Reshaping a nanobody against Plasmodium HscB

The starting design was a 124-residue nanobody, modelled lying against the helices of a Plasmodium protein that contains a co-chaperone HscB C-terminal oligomerisation domain.

Target sequence: MSPSTLRPISKIPEEENLEDSEFLAEIVQVNEQIGDPEANITLMTKEYQDKYEDHIEKIKLHFDEGNFEDILKALKKLKFINRILDRLQNV

Starting nanobody: QVQLVESGGGLVQAGGSLKVSCAASGRTSSIKAMAWFRQAPGKEREFVSGIMGSGRTTYADSVKGRFTISRDNTKNTVSLQMDSLKPEDTAVYYCAALVSYLTSSGYYTFSLYWGQGTQVTVSS

Folding the sequences together gives this model.
């Protein structure tokens, strides 16, 4: 049983289009796993720190290419990754 | 924490020129890139041109050779010179700024700030 998902309030229209449904499904699953008393918080933290570093490197490459649309897509994923890392720090 | 104000939009005949400008205020030292997007009625917002903190510029294929993005001497204003305008360039033009910041967990991330937009109308 999952609580209803809170949607962040966006001040900028039309930038809310996150297209990677597999990534979103993973984020929901991980948020539920964090509440499991058997969860390995240390391993999950390491996995998401690695994802953070990967996405930072992608953003740097997109800056070098000037690919602003791909910066926007990576930024939305990075925000979710950072949200999970914040939760893992506060378990 | 960054505010963006566009100016310079208006009505122009096809083949004409127009310059739009975007002034940034607030925590401008955290701006890593600025860009112009546009949105025509019934269409999705699309990238037009960007300028990175390094000065590197990029352009969408549809405007390359006709539009020029520049940063003026004040460092906080980015302009888009639009030449050889076509009716299909008619849109609201939005300034955007990519800003870095630290999350409460100590990780760097980025946010995108938008201006209110300025209308550019190219009559045939």
């Amino acid at each position: 049983m999952s609580p209803s998902t809170l949607r962040p309030i966006s001040k900028i229209p039309e930038e809310e289009n996150l297209e990677d449904s597999e990534f979103l499904a993973e984020i929901v699953q991980v948020n539920e796993q964090i509440g499991d008393p058997e969860a390995n918080i240390t391993l999950m933290t390491k996995e998401y720190q690695d994802k953070y570093e990967d996405h930072i490197e992608k953003i740097k490459l997109h800056f070098d290419e000037g690919n602003f649309e791909d910066i926007l897509k990576a930024l939305k994923k990075l925000k979710f990754i950072n949200r999970i890392l914040d939760r893992l720090q506060n378990v | 924490q960054v505010q963006l104000v566009e100016s310079g939009g208006g009505l122009v005949q096809a083949g004409g020129s127009l310059k739009v400008s975007c002034a940034a205020s607030g925590r401008t030292s955290s701006i890593k890139a600025m860009a112009w997007f546009r949105q025509a009625p019934g269409k999705e917002r699309e990238f037009v041109s960007g300028i990175m903190g390094s000065g590197r510029t990029t352009y969408a294929d549809s405007v390359k050779g006709r539009f020029t993005i520049s940063r003026d001497n004040t460092k906080n204003t980015v302009s888009l010179q639009m030449d050889s305008l076509k009716p299909e360039d008619t849109a609201v033009y939005y300034c955007a700024a990519l800003v870095s910041y630290l999350t409460s967990s100590g990780y760097y991330t980025f946010s995108l700030y938008w201006g209110q937009g300025t209308q550019v109308t190219v009559s045939s």

All structures and effects of sequence changes were computed, not measured. Numbering runs sequentially along each chain, not by an antibody scheme.

The nanobody gathered K32, A33, A35, F37, F47, M52 and L98 around the target's F63 and F68. From its long CDR3 loop, F110 rested on target I59, F63 and L75, while S105, Y107 and Y108 made hydrogen bonds farther along the helices. Each step made replacements in the best nanobody so far, called the parent.

The first step was T58Y, in CDR2, where threonine lay against target G66. In silico, it probably lowered affinity, and the parent stayed. The variant could not be placed reliably on the target, so no contacts explained the result, though the ring may have been too bulky there.

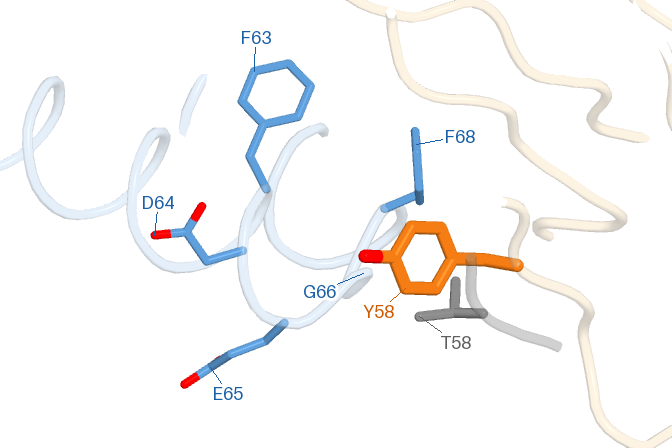
T58Y near target F63, D64, G66 and F68, with the old side chain gray, the new one orange and target residues blue. Throughout, dashed lines are the polar contacts of just the one model drawn; the text follows the consensus of the predictions, so the two can differ.

Next came T103S/Y107K in CDR3. T103 grazed target N82, while Y107 hydrogen-bonded to target Q49 and leaned on Y52 and L85. The variant was predicted to bind about as avidly as the parent and was not kept. S103 found no lasting partner, and K107 retained only target Y52. The nanobody shifted, breaking its S105 hydrogen bonds and parting F110 from target L75. New contacts, from Y108 to target K60 and T109 to target Y52, may have compensated.

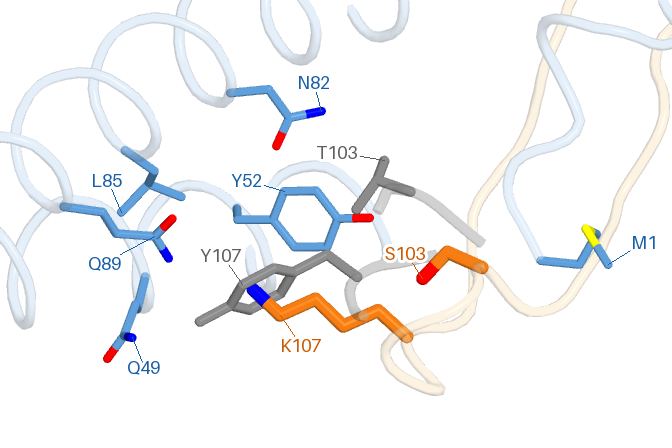
Y107K and T103S with target Q49, Y52, N82 and L85.

S54N/T58D changed a CDR2 serine with no steady partner and the threonine beside target G66. The short version of the prediction: likely better binding, making this the parent. N54 hydrogen-bonded to the backbone of target F63, and D58 to that of F68 while touching G66, although binder L98 let go of target I71. Short polar side chains seemed to suit the exposed backbone around this target loop, but the step did not separate their contributions.

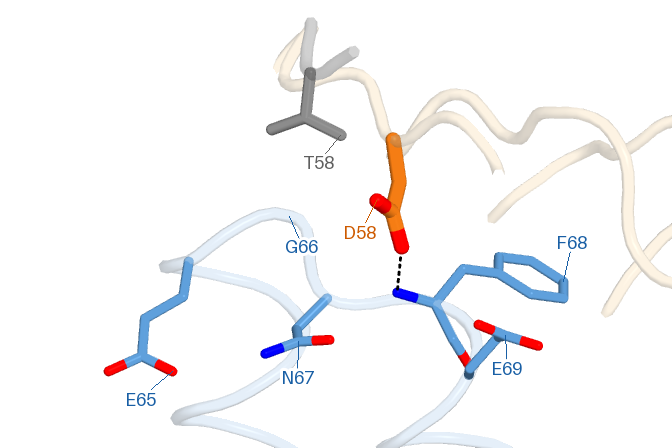
T58D beside target G66, N67, F68 and E69.

F110Y added a hydroxyl to the CDR3 ring resting on target I59, F63 and L75. In silico, affinity fell sharply, and the replacement was dropped. No dependable pose emerged. One possibility was that the ring stayed in a greasy site where its hydroxyl had no partner.

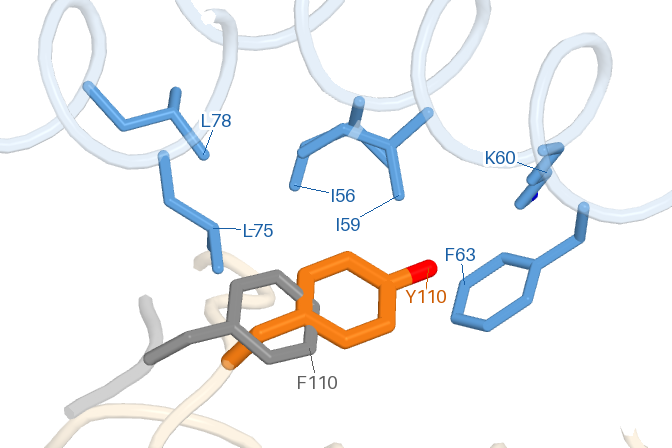
F110Y among target I56, I59, F63 and L75.

D58G removed the side chain that touched target G66 and F68 and bonded to the F68 backbone. This binder was expected to bind less avidly than the parent and was set aside. The pose moved, and glycine only brushed target G66. Since binder N54 was still present, the aspartate appeared to matter in its own right, although glycine's flexibility could also have hurt.

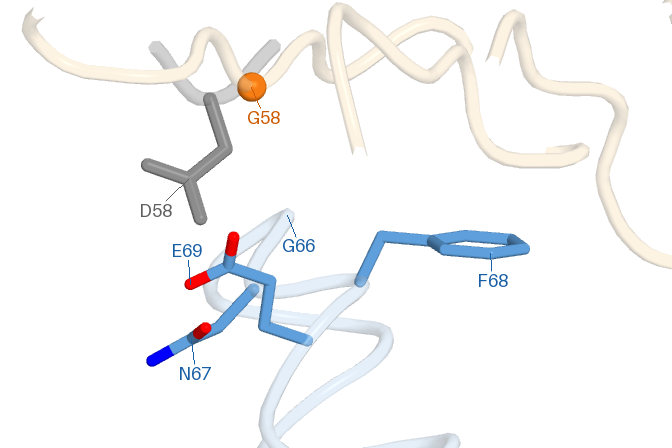
D58G beside target G66, N67, F68 and E69.

Y108L replaced a CDR3 tyrosine whose contact was a backbone hydrogen bond to target Y52. The computed verdict was likely better binding, and it was carried forward. L108 kept that bond, added another from its backbone to target N82, and settled its side chain on I56. A smaller, branched hydrocarbon apparently fitted this helical surface better than the ring had.

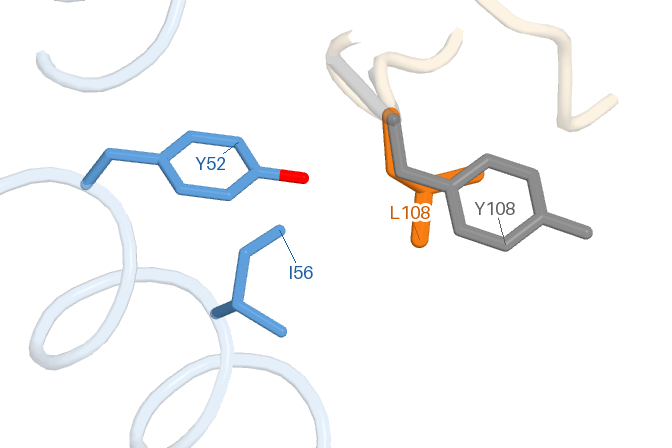
Y108L with target Y52 and I56.

S105N/L108E changed that leucine on target I56, together with the serine bonded to target D86 and Q89. In silico, the pair greatly lowered affinity and was discarded. In a shifted pose, E108 kept its bond to target Y52 and formed a salt bridge with K60, but lost I56 and N82. N105 had no stable contact, and binder Y107 left target L85. The new charge pair seemingly could not repay these losses, though neither replacement could be blamed alone.

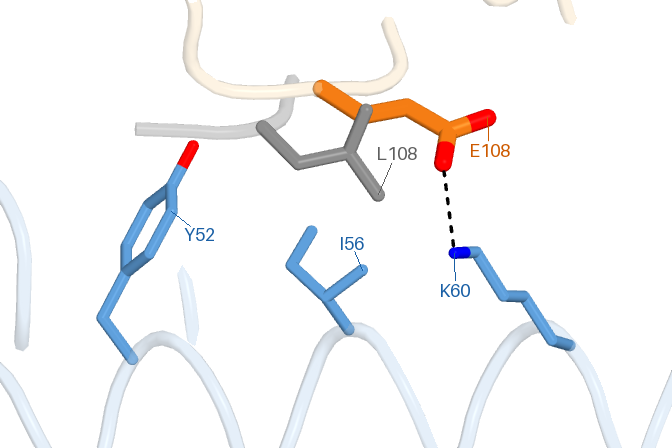
L108E with target Y52, I56 and K60.

F110Y was then tried in the parent carrying L108, where phenylalanine still lay on target I59, F63 and L75. The variant was predicted to bind less avidly, so the parent stood. Y110 kept those neighbours and added target I56, but the nanobody moved, pulling S105 from target D86 and Q89 and Y107 from L85. Fitting a hydroxyl into this site appeared to cost contacts elsewhere in the loop.

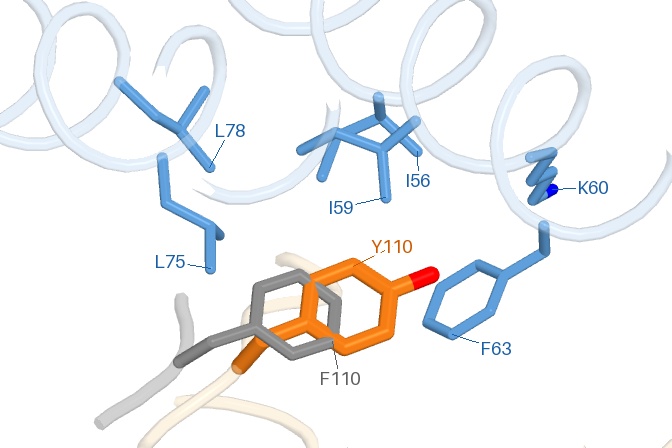
F110Y with target I56, I59, F63 and L75.

K32Y/D58N/F110Y touched all three CDRs. K32 and F110 both met target F63, and D58 bonded to the target's F68 backbone. In short, modelled binding was far worse, and nothing was kept. In the altered pose, Y32 lay on target K60, N58 bonded to the target's D64 backbone, and Y110 touched only I56 and I59. Fresh CDR3 contacts with target Q49, N82 and D86 apparently did not offset the looser hold on F63 and F68.

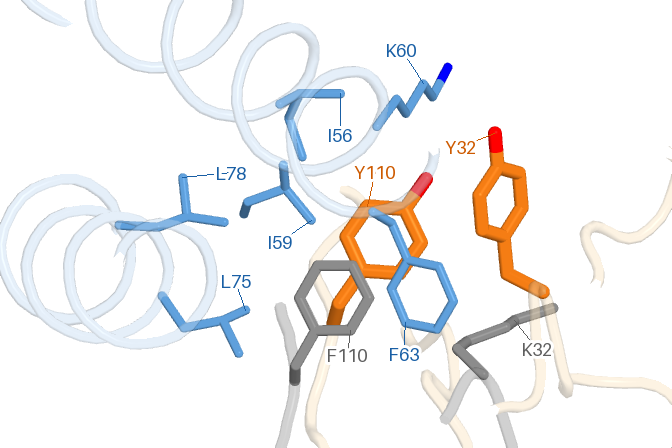
F110Y and K32Y with target I56, I59, K60 and F63.

L108V shortened the side chain resting on target I56. In silico, affinity was essentially unaltered, and leucine stayed. Valine reproduced that contact and the backbone bonds to target Y52 and N82, suggesting that either branched hydrocarbon could do the job.

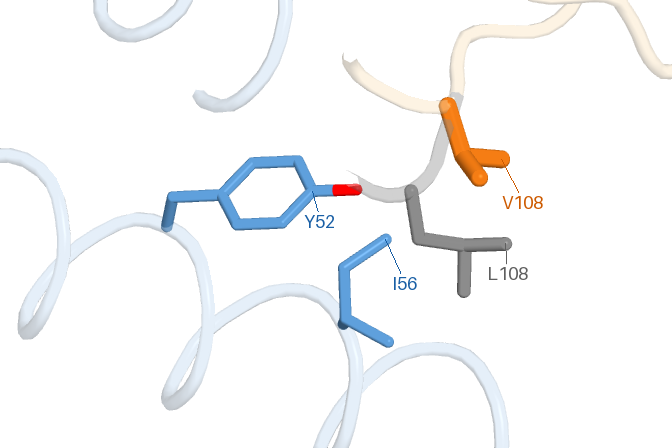
L108V with target Y52 and I56.

T103L/F110E changed a threonine that skimmed target N82 and the ring covering target I59, F63 and L75. This binder was expected to bind far less avidly than the parent and was dropped. It had no trustworthy pose to inspect. A charge facing that oily patch was a plausible cause, but T103L could have contributed.

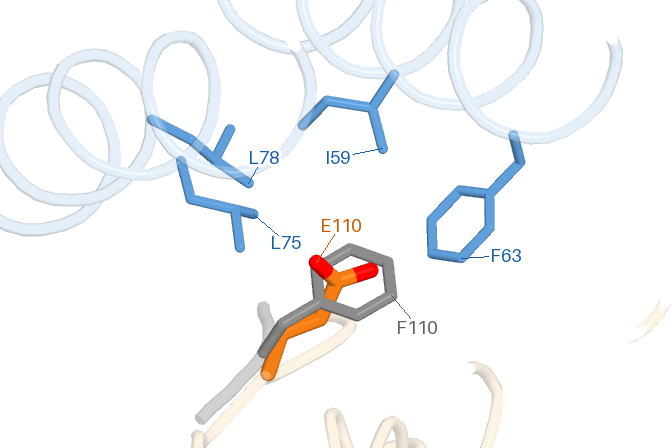
F110E, laid onto the earlier design's pose, with target I59, F63, L75 and L78.

S111R put a long, positive side chain in place of a CDR3 serine with no regular target contact. The short version: likely no change in predicted binding, and no new parent. Arginine only grazed target P3, presumably too lightly to matter.

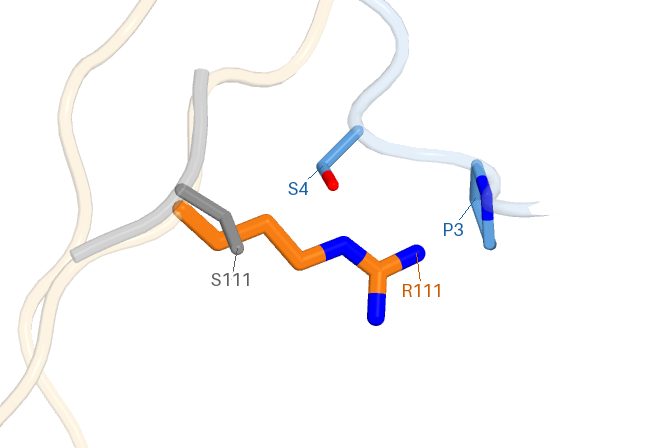
S111R near target P3 and S4, with the old binder laid onto the new pose.

L108F/F110Y enlarged both the residue on target I56 and the one on target I59, F63 and L75. In silico, affinity dropped steeply, and the pair was rejected. F108 lost target I56 and N82, Y110 lost L75, and the displaced loop gave up its S105 hydrogen bonds and Y107's contact with target L85. Together, the bulkier residues may have crowded this stretch of helix.

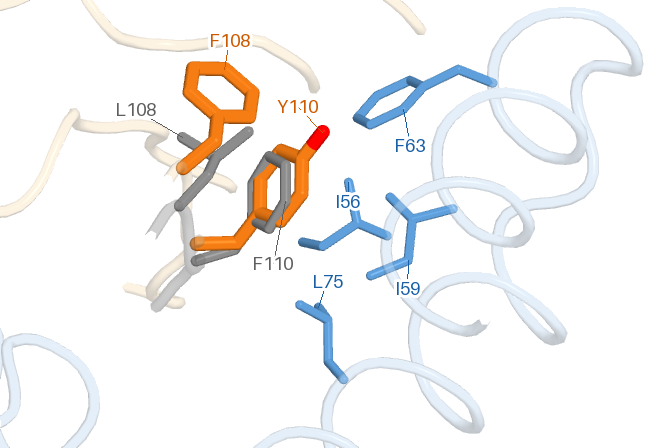
F110Y and L108F with target I56, I59, F63 and L75, the old binder laid onto the new pose.

K32A/F110G/S111D trimmed the lysine on target F63, removed the ring on target I59, F63 and L75, and made the unengaged S111 acidic. The variant was predicted to bind about as avidly as the parent, which stayed. A32 still reached target F63, though binder L98 lost target L75. Target K79 now hydrogen-bonded to the G110 backbone and formed a salt bridge with D111. These polar contacts may have made up for the missing ring.

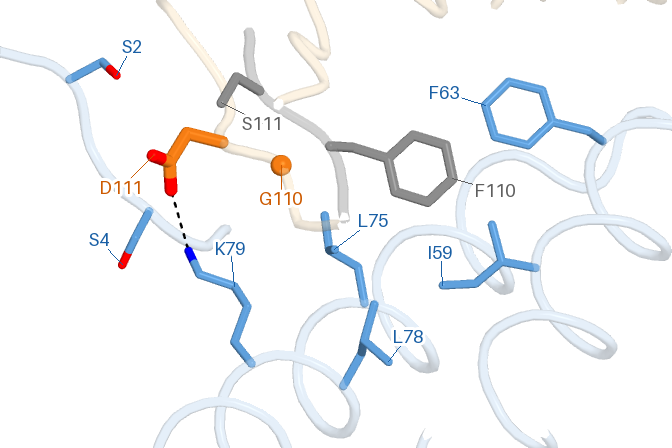
F110G and S111D with target I59, F63, L75 and K79.

M52S shrank a CDR2 methionine that spanned target F63, G66, F68 and I71. The prediction came down to likely worse binding, so methionine remained. Serine reached only target F63, and as the pose changed, binder F37 came off target F68 while W114 picked up target I9. A long, flexible, nonpolar side chain seemed necessary to fill the space between the target's rings.

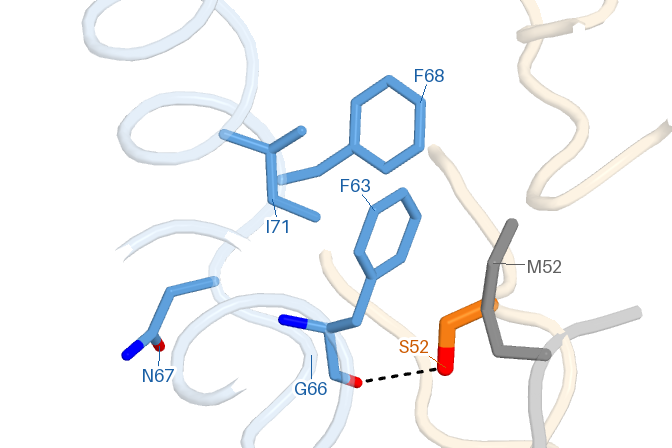
M52S with target F63, G66, F68 and I71.

S100L/T109D/F110Y altered three CDR3 residues. S100 had no steady partner, T109 brushed target L78 and N82, and F110 sat on target I59, F63 and L75. In silico, the combination raised affinity greatly, and it became the parent.

In the rearranged pose, L100 covered target F63 and L75, and D109 formed a salt bridge with target K79. Y110 moved onto target L72, L75, K76 and K79, bonding to K79 through its backbone. Leucine plausibly took over the greasy site, freeing tyrosine to lie where its hydroxyl was better tolerated, though no variant isolated L100 or D109. The predicted gain came despite lost hydrogen bonds to target Q49 and Q89, and despite binder E44 approaching the like-charged target E19.

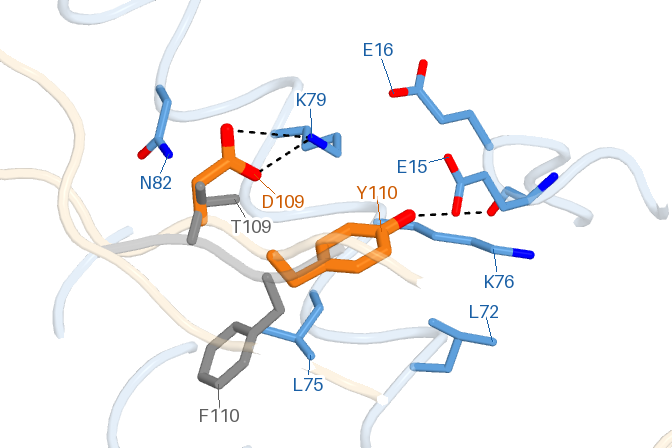
F110Y and T109D with target L72, L75, K76 and K79, the old binder laid onto the new pose.

G106S added a small side chain to a CDR3 glycine that lightly touched target Y52. The binder was expected to bind about as avidly as the parent, and glycine stayed. Serine made the same glancing contact, which probably explained the indifference, even though binder L112 gained a contact with target E14.

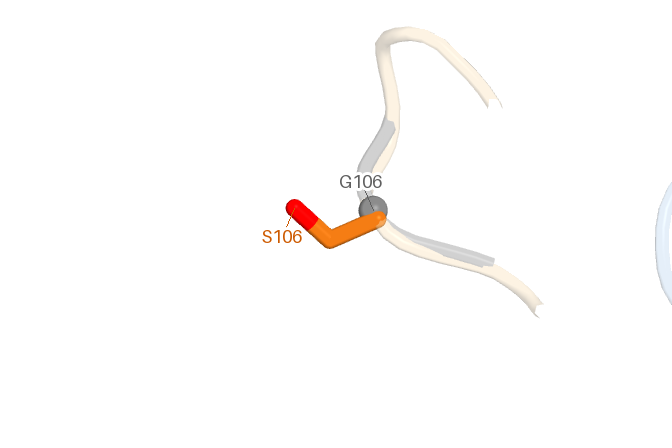
G106S, with no target residue close enough to be drawn.

The best design overall carried S54N/T58D/S100L/Y108L/T109D/F110Y. Its interface was modelled with confidence, and it was predicted to bind far better than the start.

Final nanobody: QVQLVESGGGLVQAGGSLKVSCAASGRTSSIKAMAWFRQAPGKEREFVSGIMGNGRTDYADSVKGRFTISRDNTKNTVSLQMDSLKPEDTAVYYCAALVLYLTSSGYLDYSLYWGQGTQVTVSS

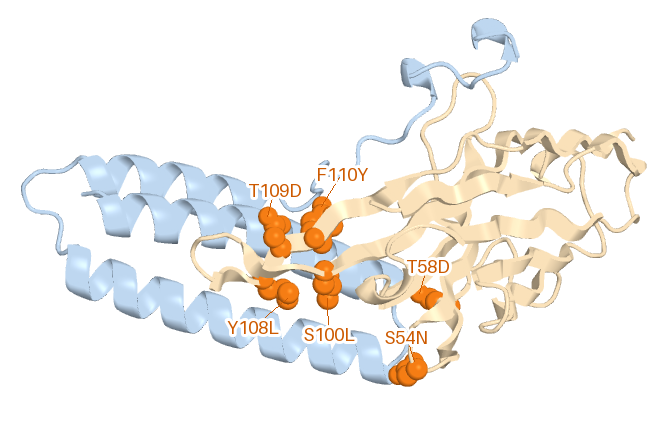
The final complex, with the target pale blue, the binder pale orange and side chains that differ from the start as orange spheres.

Against this target, the predictions favored nonpolar cover over F63, F68 and L75, supplied by the binder's M52, L98 and L100 and its framework rings F37 and F47. Beside that patch, they favored short polar side chains, N54 and D58, bonding to target backbone. In CDR3, they preferred leucine or valine at 108 against target I56, and the best design paired an acidic 109 with target K79 while keeping S105 on target D86 and Y107 on target Y52 and L85.

The predictions argued against serine at binder position 52, against glycine and probably tyrosine at 58, and against the combinations that put glutamate at 108 or 110 or phenylalanine at 108. Tyrosine at 110 depended on its company. It fared poorly whenever it was modelled against target I59, and was favored only alongside L100 and D109, where it lay against target L72, L75, K76 and K79.